# Editing a nanobody against an Arabidopsis pectinesterase inhibitor domain

The target is a pectinesterase inhibitor domain-containing protein from Arabidopsis: MQGLVNMVYQQTERLGYNNLEMFKGLDRTENYSKLKKYYRSCVKEYELSNKAIEEAKGFASSKAYRSASEAASRAFGSVFVCEAYLEGSKTPGYVTTRNWWFERMCDIDKIFTDLLISTKF

The starting nanobody, numbered sequentially rather than by an antibody scheme, is: EVQLVESGGGLVQPGGSLTLSCAASGFTSSIYHDAWYRQAPGKKRELVAAIRFDGITVYMDSVKGRFTISRDNAKNSVYLQMNSLRAEDTAVYYCARKDRRQIHATSWGQGTLVTVSS

This is the structural model for those sequences.
Amino acid sequence: MQGLVNMVYQQTERLGYNNLEMFKGLDRTENYSKLKKYYRSCVKEYELSNKAIEEAKGFASSKAYRSASEAASRAFGSVFVCEAYLEGSKTPGYVTTRNWWFERMCDIDKIFTDLLISTKF
Amino acid sequence: EVQLVESGGGLVQPGGSLTLSCAASGFTSSIYHDAWYRQAPGKKRELVAAIRFDGITVYMDSVKGRFTISRDNAKNSVYLQMNSLRAEDTAVYYCARKDRRQIHATSWGQGTLVTVSS
């Protein structure tokens, strides 16, 4: 179980950094001031989310599973704020899809971490 | 298909409190996130607060510390406790449920008007 938890956090981390770079690129190239501001806000939210995932991975590695679960929840919360900024905007479909997948990875991280809270290893 | 019905809106004085309720019906097997949005005249509908399946809450900065979102799963209901109300909180408040399995699936209630005025 610990090995699977480490693997899912690593995958979430990779996707988070890839999505951060995506939003940085969108911020650099977007011409509409309002949408550009939303992309910049999403850069900030992904920076916070990626930091929270890094913390969760560290907590899980030291068997602080309740702290890991809380940090994974904070990572989701940050990306949810990004999603809310973009709601109703004409963003490329891949942006919505990549946000959706990152949210699912945060869910998976929490589910696996919470199993370790309720079981002895 | 889920139906969402808001209630609890009304006229309240600045500094006052109000509790909004959202009853959900017409269940699906989908996992959802529930949220409150608000829309002032001429403005875009904006997130106020959200509650996730695992209990995590998200708040807009302008309402943090004043508003509390909660959910009663047994009643399939979501609540928004609004304290220390200000004139700028005046808006139509909407309950929303986002389907986590579908990228663009948001169900909306009809809205309930909150007016904060002397």

Every structure and outcome here comes from computation, and none has been measured.

## CDR2 and its neighbors in CDR3

The first trial is D54S/I56R. In the binder's CDR2, D54 grazes target K110 and I56 rests against target S73. Predicted binding is much weaker. The variant has no reliable pose to inspect, though arginine may be a poor substitute for a hydrophobic side chain here.

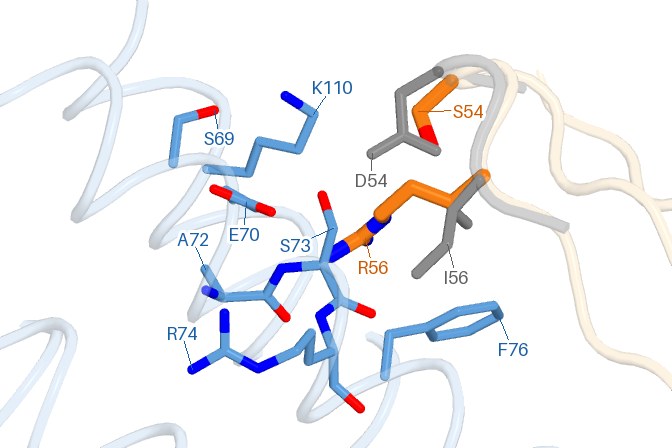
D54S/I56R overlaid on the earlier pose near target S73, F76 and K110, with old side chains gray, new ones orange and target residues blue. Here and below, any dashes link polar atoms that lie close in one sampled model; the description keeps to bonds found in a majority of the models.

D54Q/R101Y changes two peripheral binder residues: D54 beside target K110, and R101, which brushes target W100. The variant comes out behind the starting design in the prediction. Its placement is uncertain, so contacts offer no explanation.

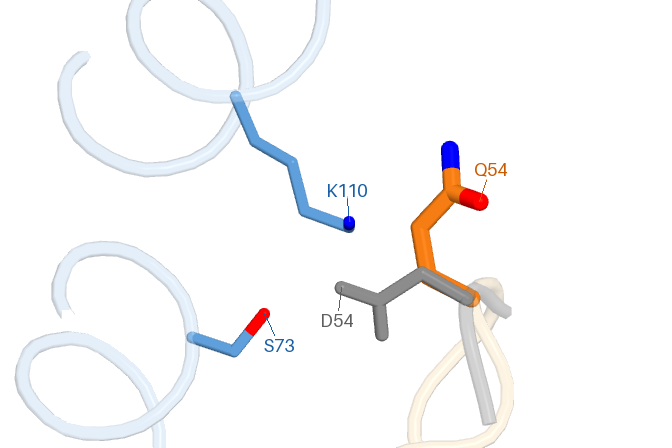
D54Q overlaid on the earlier pose, with target S73 and K110.

D54Y/R101Y alters the same light contacts, now with tyrosine at both positions. Computed binding goes down, again without a dependable pose. Losing the negative charge near target K110 could matter, as could the shared R101Y.

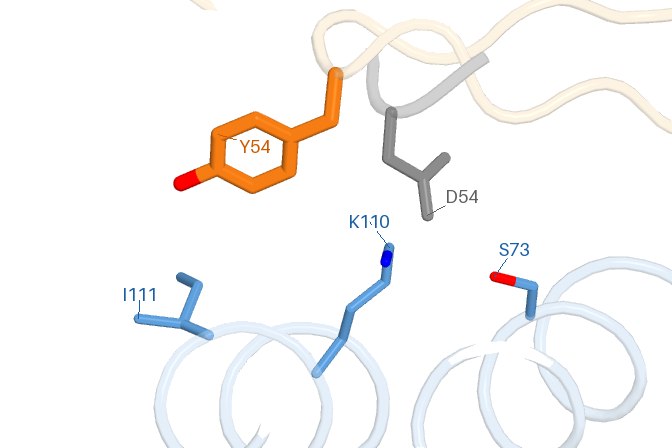
D54Y beside target S73, K110 and I111.

In F53M/I56V, binder F53 has no consistent partner to begin with, while I56 lies on target S73. The pair is computed to be unfavorable. Neither new residue holds a steady contact, and binder V58 leaves target F80. Valine may be too short to reach the target helix.

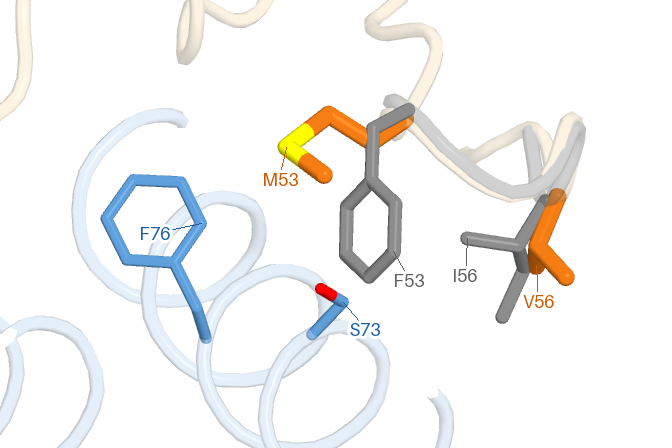
F53M/I56V near target S73 and F76, with the old binder overlaid on the new pose.

## Around target F80 and D107

V58E/R100L replaces binder V58, which touches target F80, and binder R100, which forms a salt bridge to target D107 and a backbone hydrogen bond to target W100, close to the like charge of target R104. Computed binding falls steeply, and no trustworthy pose emerges. A carboxylate against an aromatic ring and a missing salt bridge are both plausible costs.

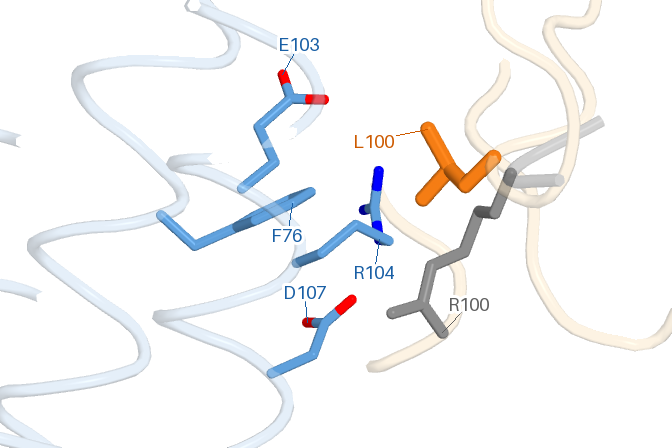
R100L among target F76, E103, R104 and D107.

H33G/A50S edits two binder residues that both lean on target F80. It is predicted to be deleterious. S50 keeps that contact, but G33 hardly reaches the ring. The binder shifts, its Y32 meeting target F76 as its V58 leaves F80, so thinner packing around F80 may be the cause.

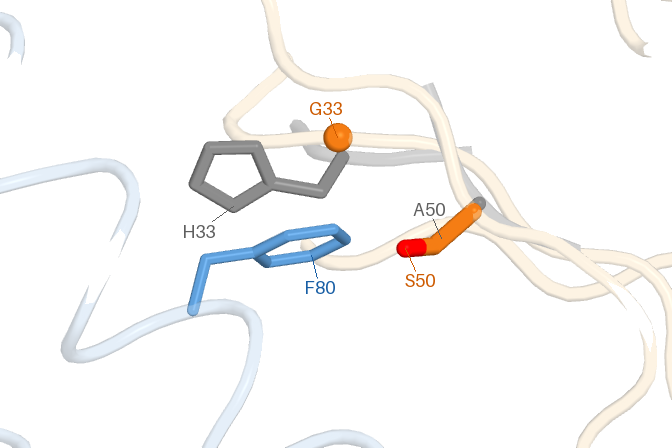
H33G/A50S around target F80, with the old binder overlaid on the new pose.

R52I/T106H replaces binder R52, which lies along target F76 and pairs with D107, and binder T106, which skims target E87. The prediction is essentially neutral, and the starting nanobody remains the best design so far. I52 contacts target F76 and F80, while binder V58 moves from target F80 to V81. Hydrophobic packing may offset the lost salt bridge.

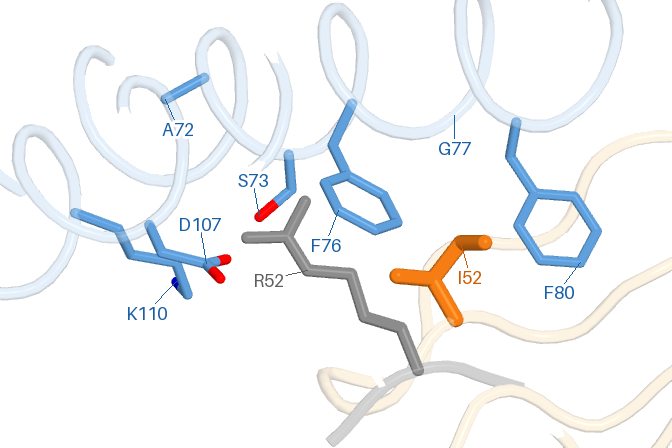
R52I with target F76, F80, D107 and K110.

## CDR1 and the CDR3 contacts at target W100

In H33Y/I103P, the binder's histidine starts against target F80 and its isoleucine against target T96, T97 and W100. Predicted binding is stronger, and both edits are carried forward. Y33 stays on F80, while P103 keeps only W100. In the shifted pose, binder Y32 reaches target F80 and hydrogen-bonds to target E103. Binder K44 loses its hydrogen bond to target E87, L47 its contact with F80, and R52 its salt bridge to D107. Proline may stiffen CDR3 usefully, but the two edits cannot be separated.

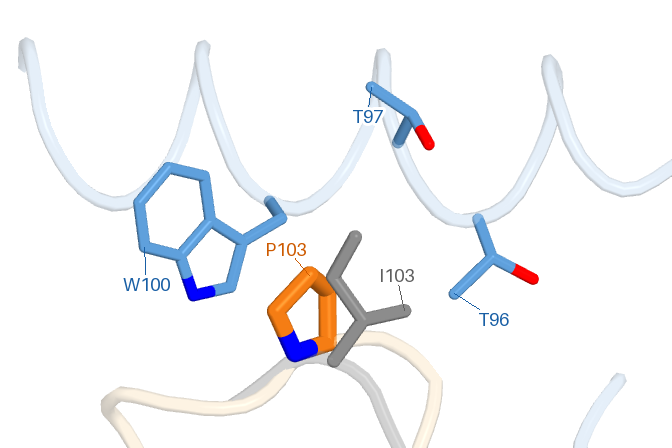
I103P against target T96, T97 and W100.

R100H/P103T changes the binder arginine paired with target D107 and the new proline on target W100. It comes out behind the best design so far in the prediction. H100 keeps the backbone hydrogen bond and touches target R104, and T103 contacts target T96 and W100. As the pose moves, binder Y32 disengages and R52 takes over D107. Losing the charge at 100 or the rigidity at 103 could be responsible.

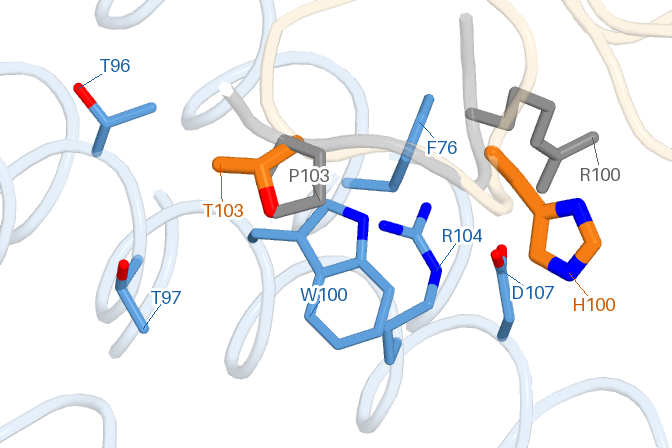
R100H/P103T with target T96, W100, R104 and D107.

## The aromatic surface of target F76, F80 and W100

A50P/F53M alters binder A50, on target F80, and binder F53, which now touches target F76. The result is computed to be strongly unfavorable, with no reliable placement. Proline may distort the strand leading into CDR2, although F53M has also appeared in an earlier losing pair.

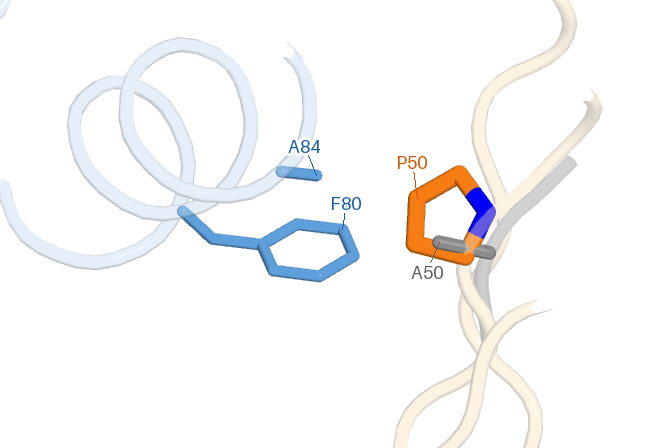
A50P overlaid on the earlier pose, beside target F80 and A84.

I56W/P103W puts tryptophans where the binder meets target F80 and W100, respectively. Predicted binding is far weaker. W103 still touches target W100, but W56 finds no stable partner, and binder Y32 and R52 slip off F80 as the pose changes. One or both indoles may be too large to seat well.

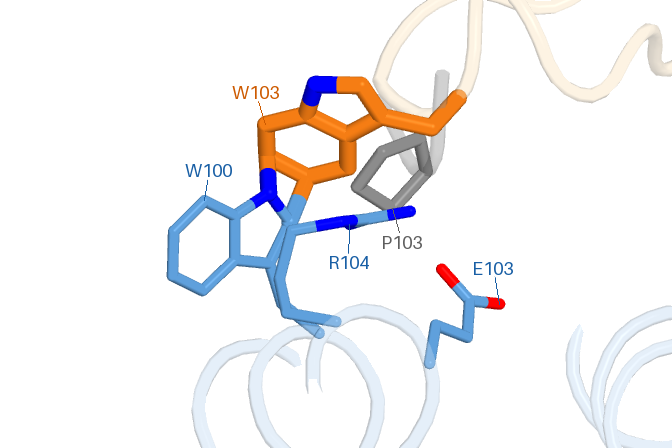
P103W near target W100, E103 and R104, with the old binder overlaid on the new pose.

Y33N/P103L replaces the binder's tyrosine on target F80 and its proline on target W100. Computed binding goes down. Both new residues keep those partners, but the binder shifts and its Y32 loses target F80 and E103. A more flexible CDR3 or a polar amide against F80 may contribute.

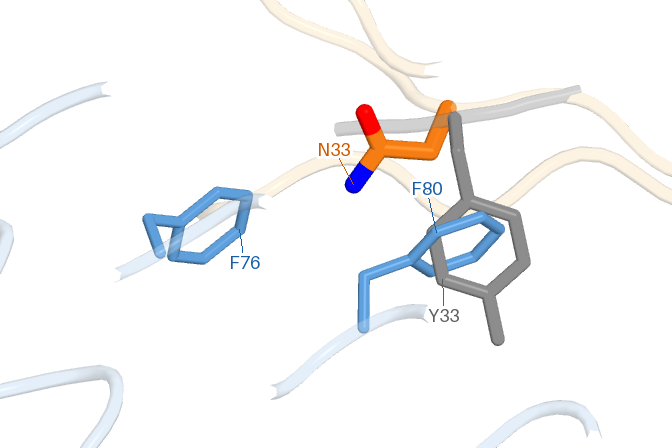
Y33N near target F76 and F80, with the old binder overlaid on the new pose.

Y33Q/P103L changes the same contacts, with a longer amide at 33. It falls far behind the best design so far in the prediction. Q33 touches target F80 and L103 reaches target T96 and W100. In the altered pose, binder Y32 again disengages, while R100 gains a salt bridge to target E103. Since P103L is shared, glutamine appears less suitable than asparagine, though the contacts do not show why.

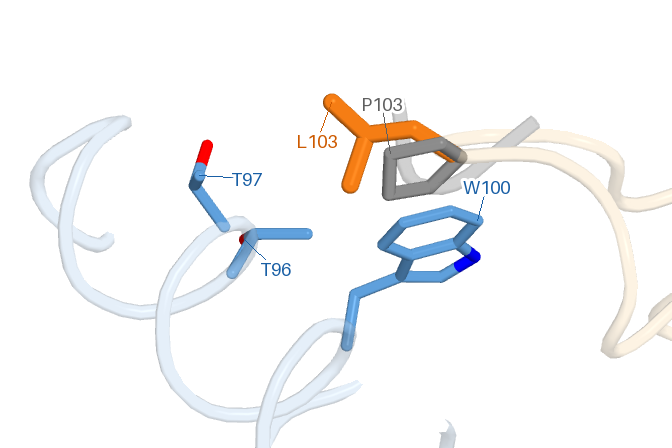
P103L against target T96, T97 and W100.

## The binder loops facing target S73 to F80

I51N/R100Y replaces binder I51, at the edge of target F80, and binder R100, the partner of target D107. The pair is predicted to be deleterious. N51 makes no lasting contact, Y100 retains only the backbone hydrogen bond to target W100, and binder Y32 loses its contacts as the pose moves. The missing salt bridge is again a plausible cost.

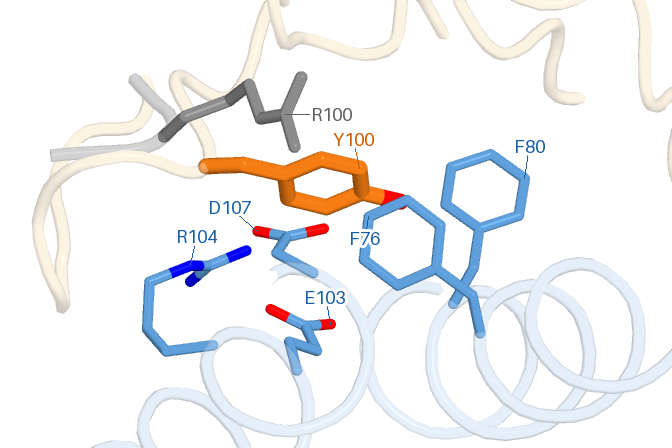
R100Y among target F76, F80, E103, R104 and D107.

A50I/R52N edits two binder residues touching target F80, of which R52 also lies against target F76 and hydrogen-bonds to its backbone. Computed binding drops sharply, and the pose is uncertain. Isoleucine may crowd F80, and asparagine may lack the nonpolar surface that arginine or isoleucine provides at 52.

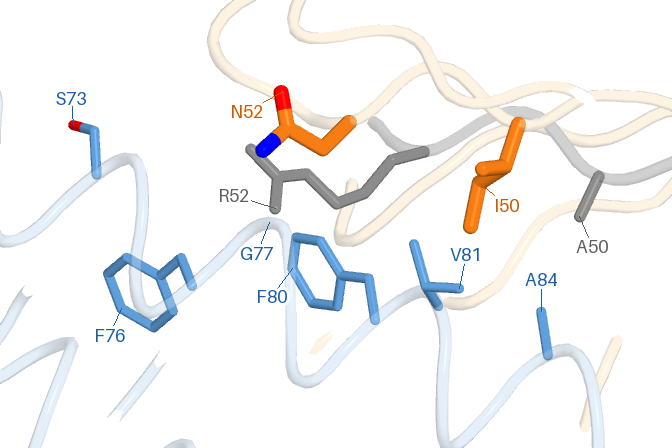
A50I/R52N facing target S73, F76, F80 and A84.

In I51S/R101Y, the old binder residues only graze target F80 and W100, respectively. Predicted binding is weaker. S51 has no steady partner, Y101 remains marginal, and binder Y32 and I56 come off F80. I51 may support CDR2 from within, though R101Y could also be responsible.

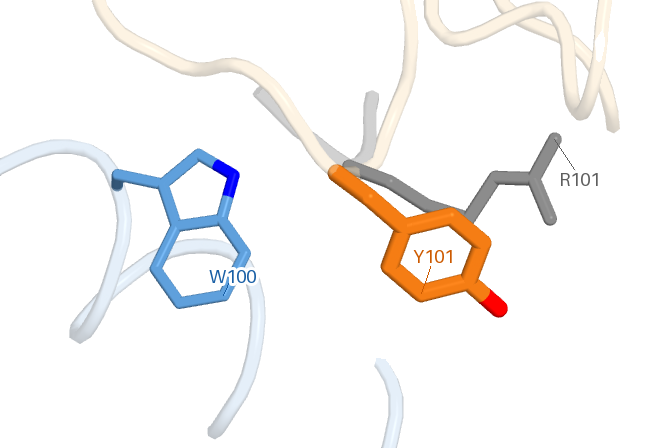
R101Y beside target W100.

Y33T/I56F changes two binder residues that both rest on target F80. Predicted binding is much stronger, and both edits are kept. T33 stays on F80, while F56 settles against target S73 and F76. The pose shifts and brings in the framework: binder L47 returns to F80, and K44 touches target Y38 and hydrogen-bonds to the backbone of target E87. Binder Y32 loses its contacts here too, so they are evidently dispensable. A compact residue at 33 and a phenyl ring at 56 may together let the binder sit more snugly.

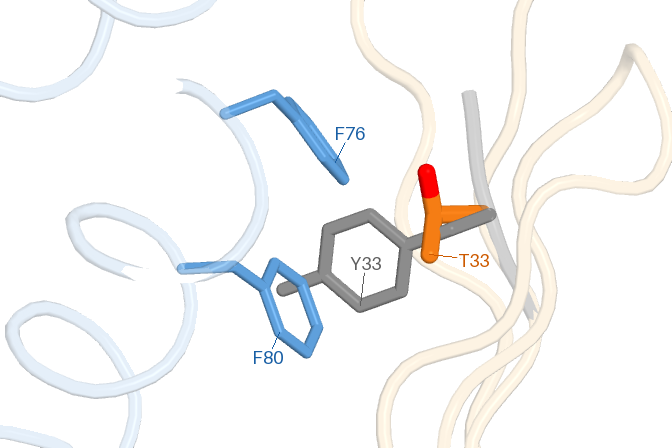
Y33T near target F76 and F80, with the old binder overlaid on the new pose.

## The whole interface

The best design overall carries H33T/I56F/I103P and comes out far ahead of the start in the prediction: EVQLVESGGGLVQPGGSLTLSCAASGFTSSIYTDAWYRQAPGKKRELVAAIRFDGFTVYMDSVKGRFTISRDNAKNSVYLQMNSLRAEDTAVYYCARKDRRQPHATSWGQGTLVTVSS

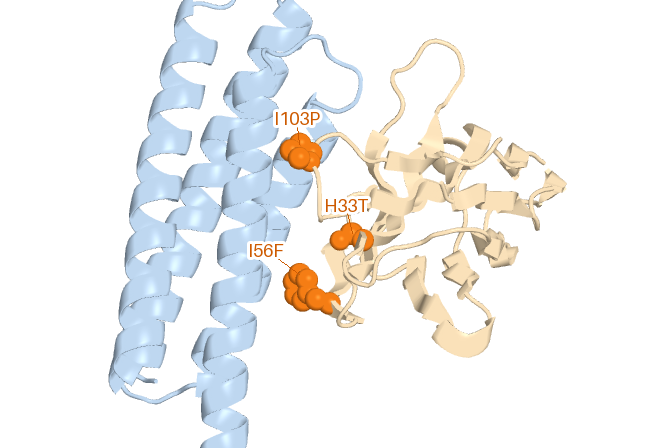
The final complex, with the target pale blue, the binder pale orange and the H33T/I56F/I103P side chains as orange spheres.

The predictions favor a binder that covers the target's exposed aromatic residues with closely fitting side chains. Target F80 takes compact T33 and A50 alongside framework L47, target F76 takes the ring of F56 and the long side chain of R52, and target W100 takes P103. The retained edits arrive in pairs, so their individual contributions remain unknown.

Around this hydrophobic center, the predictions favor complementary charges. In the final model, binder K98 pairs with target E83 and E87, binder R100 with target E83 and E103, binder R52 with target D107, and binder D54 with target K110. Every variant replacing R100 or D54 falls behind, whereas isoleucine at 52 is tolerated in the starting design alongside T106H. The framework also takes part, with binder K44 on target Y38, M60 on V81 and Y85, and W108 on E87.

On the evidence of paired edits, the predictions disfavor glycine or amides at binder position 33, replacing A50, polar residues at 51, an acid at 58 and tyrosine at 101. Fit seems to matter more than bulk at 56, where phenylalanine accompanies a large predicted gain, while valine, arginine and tryptophan all accompany losses.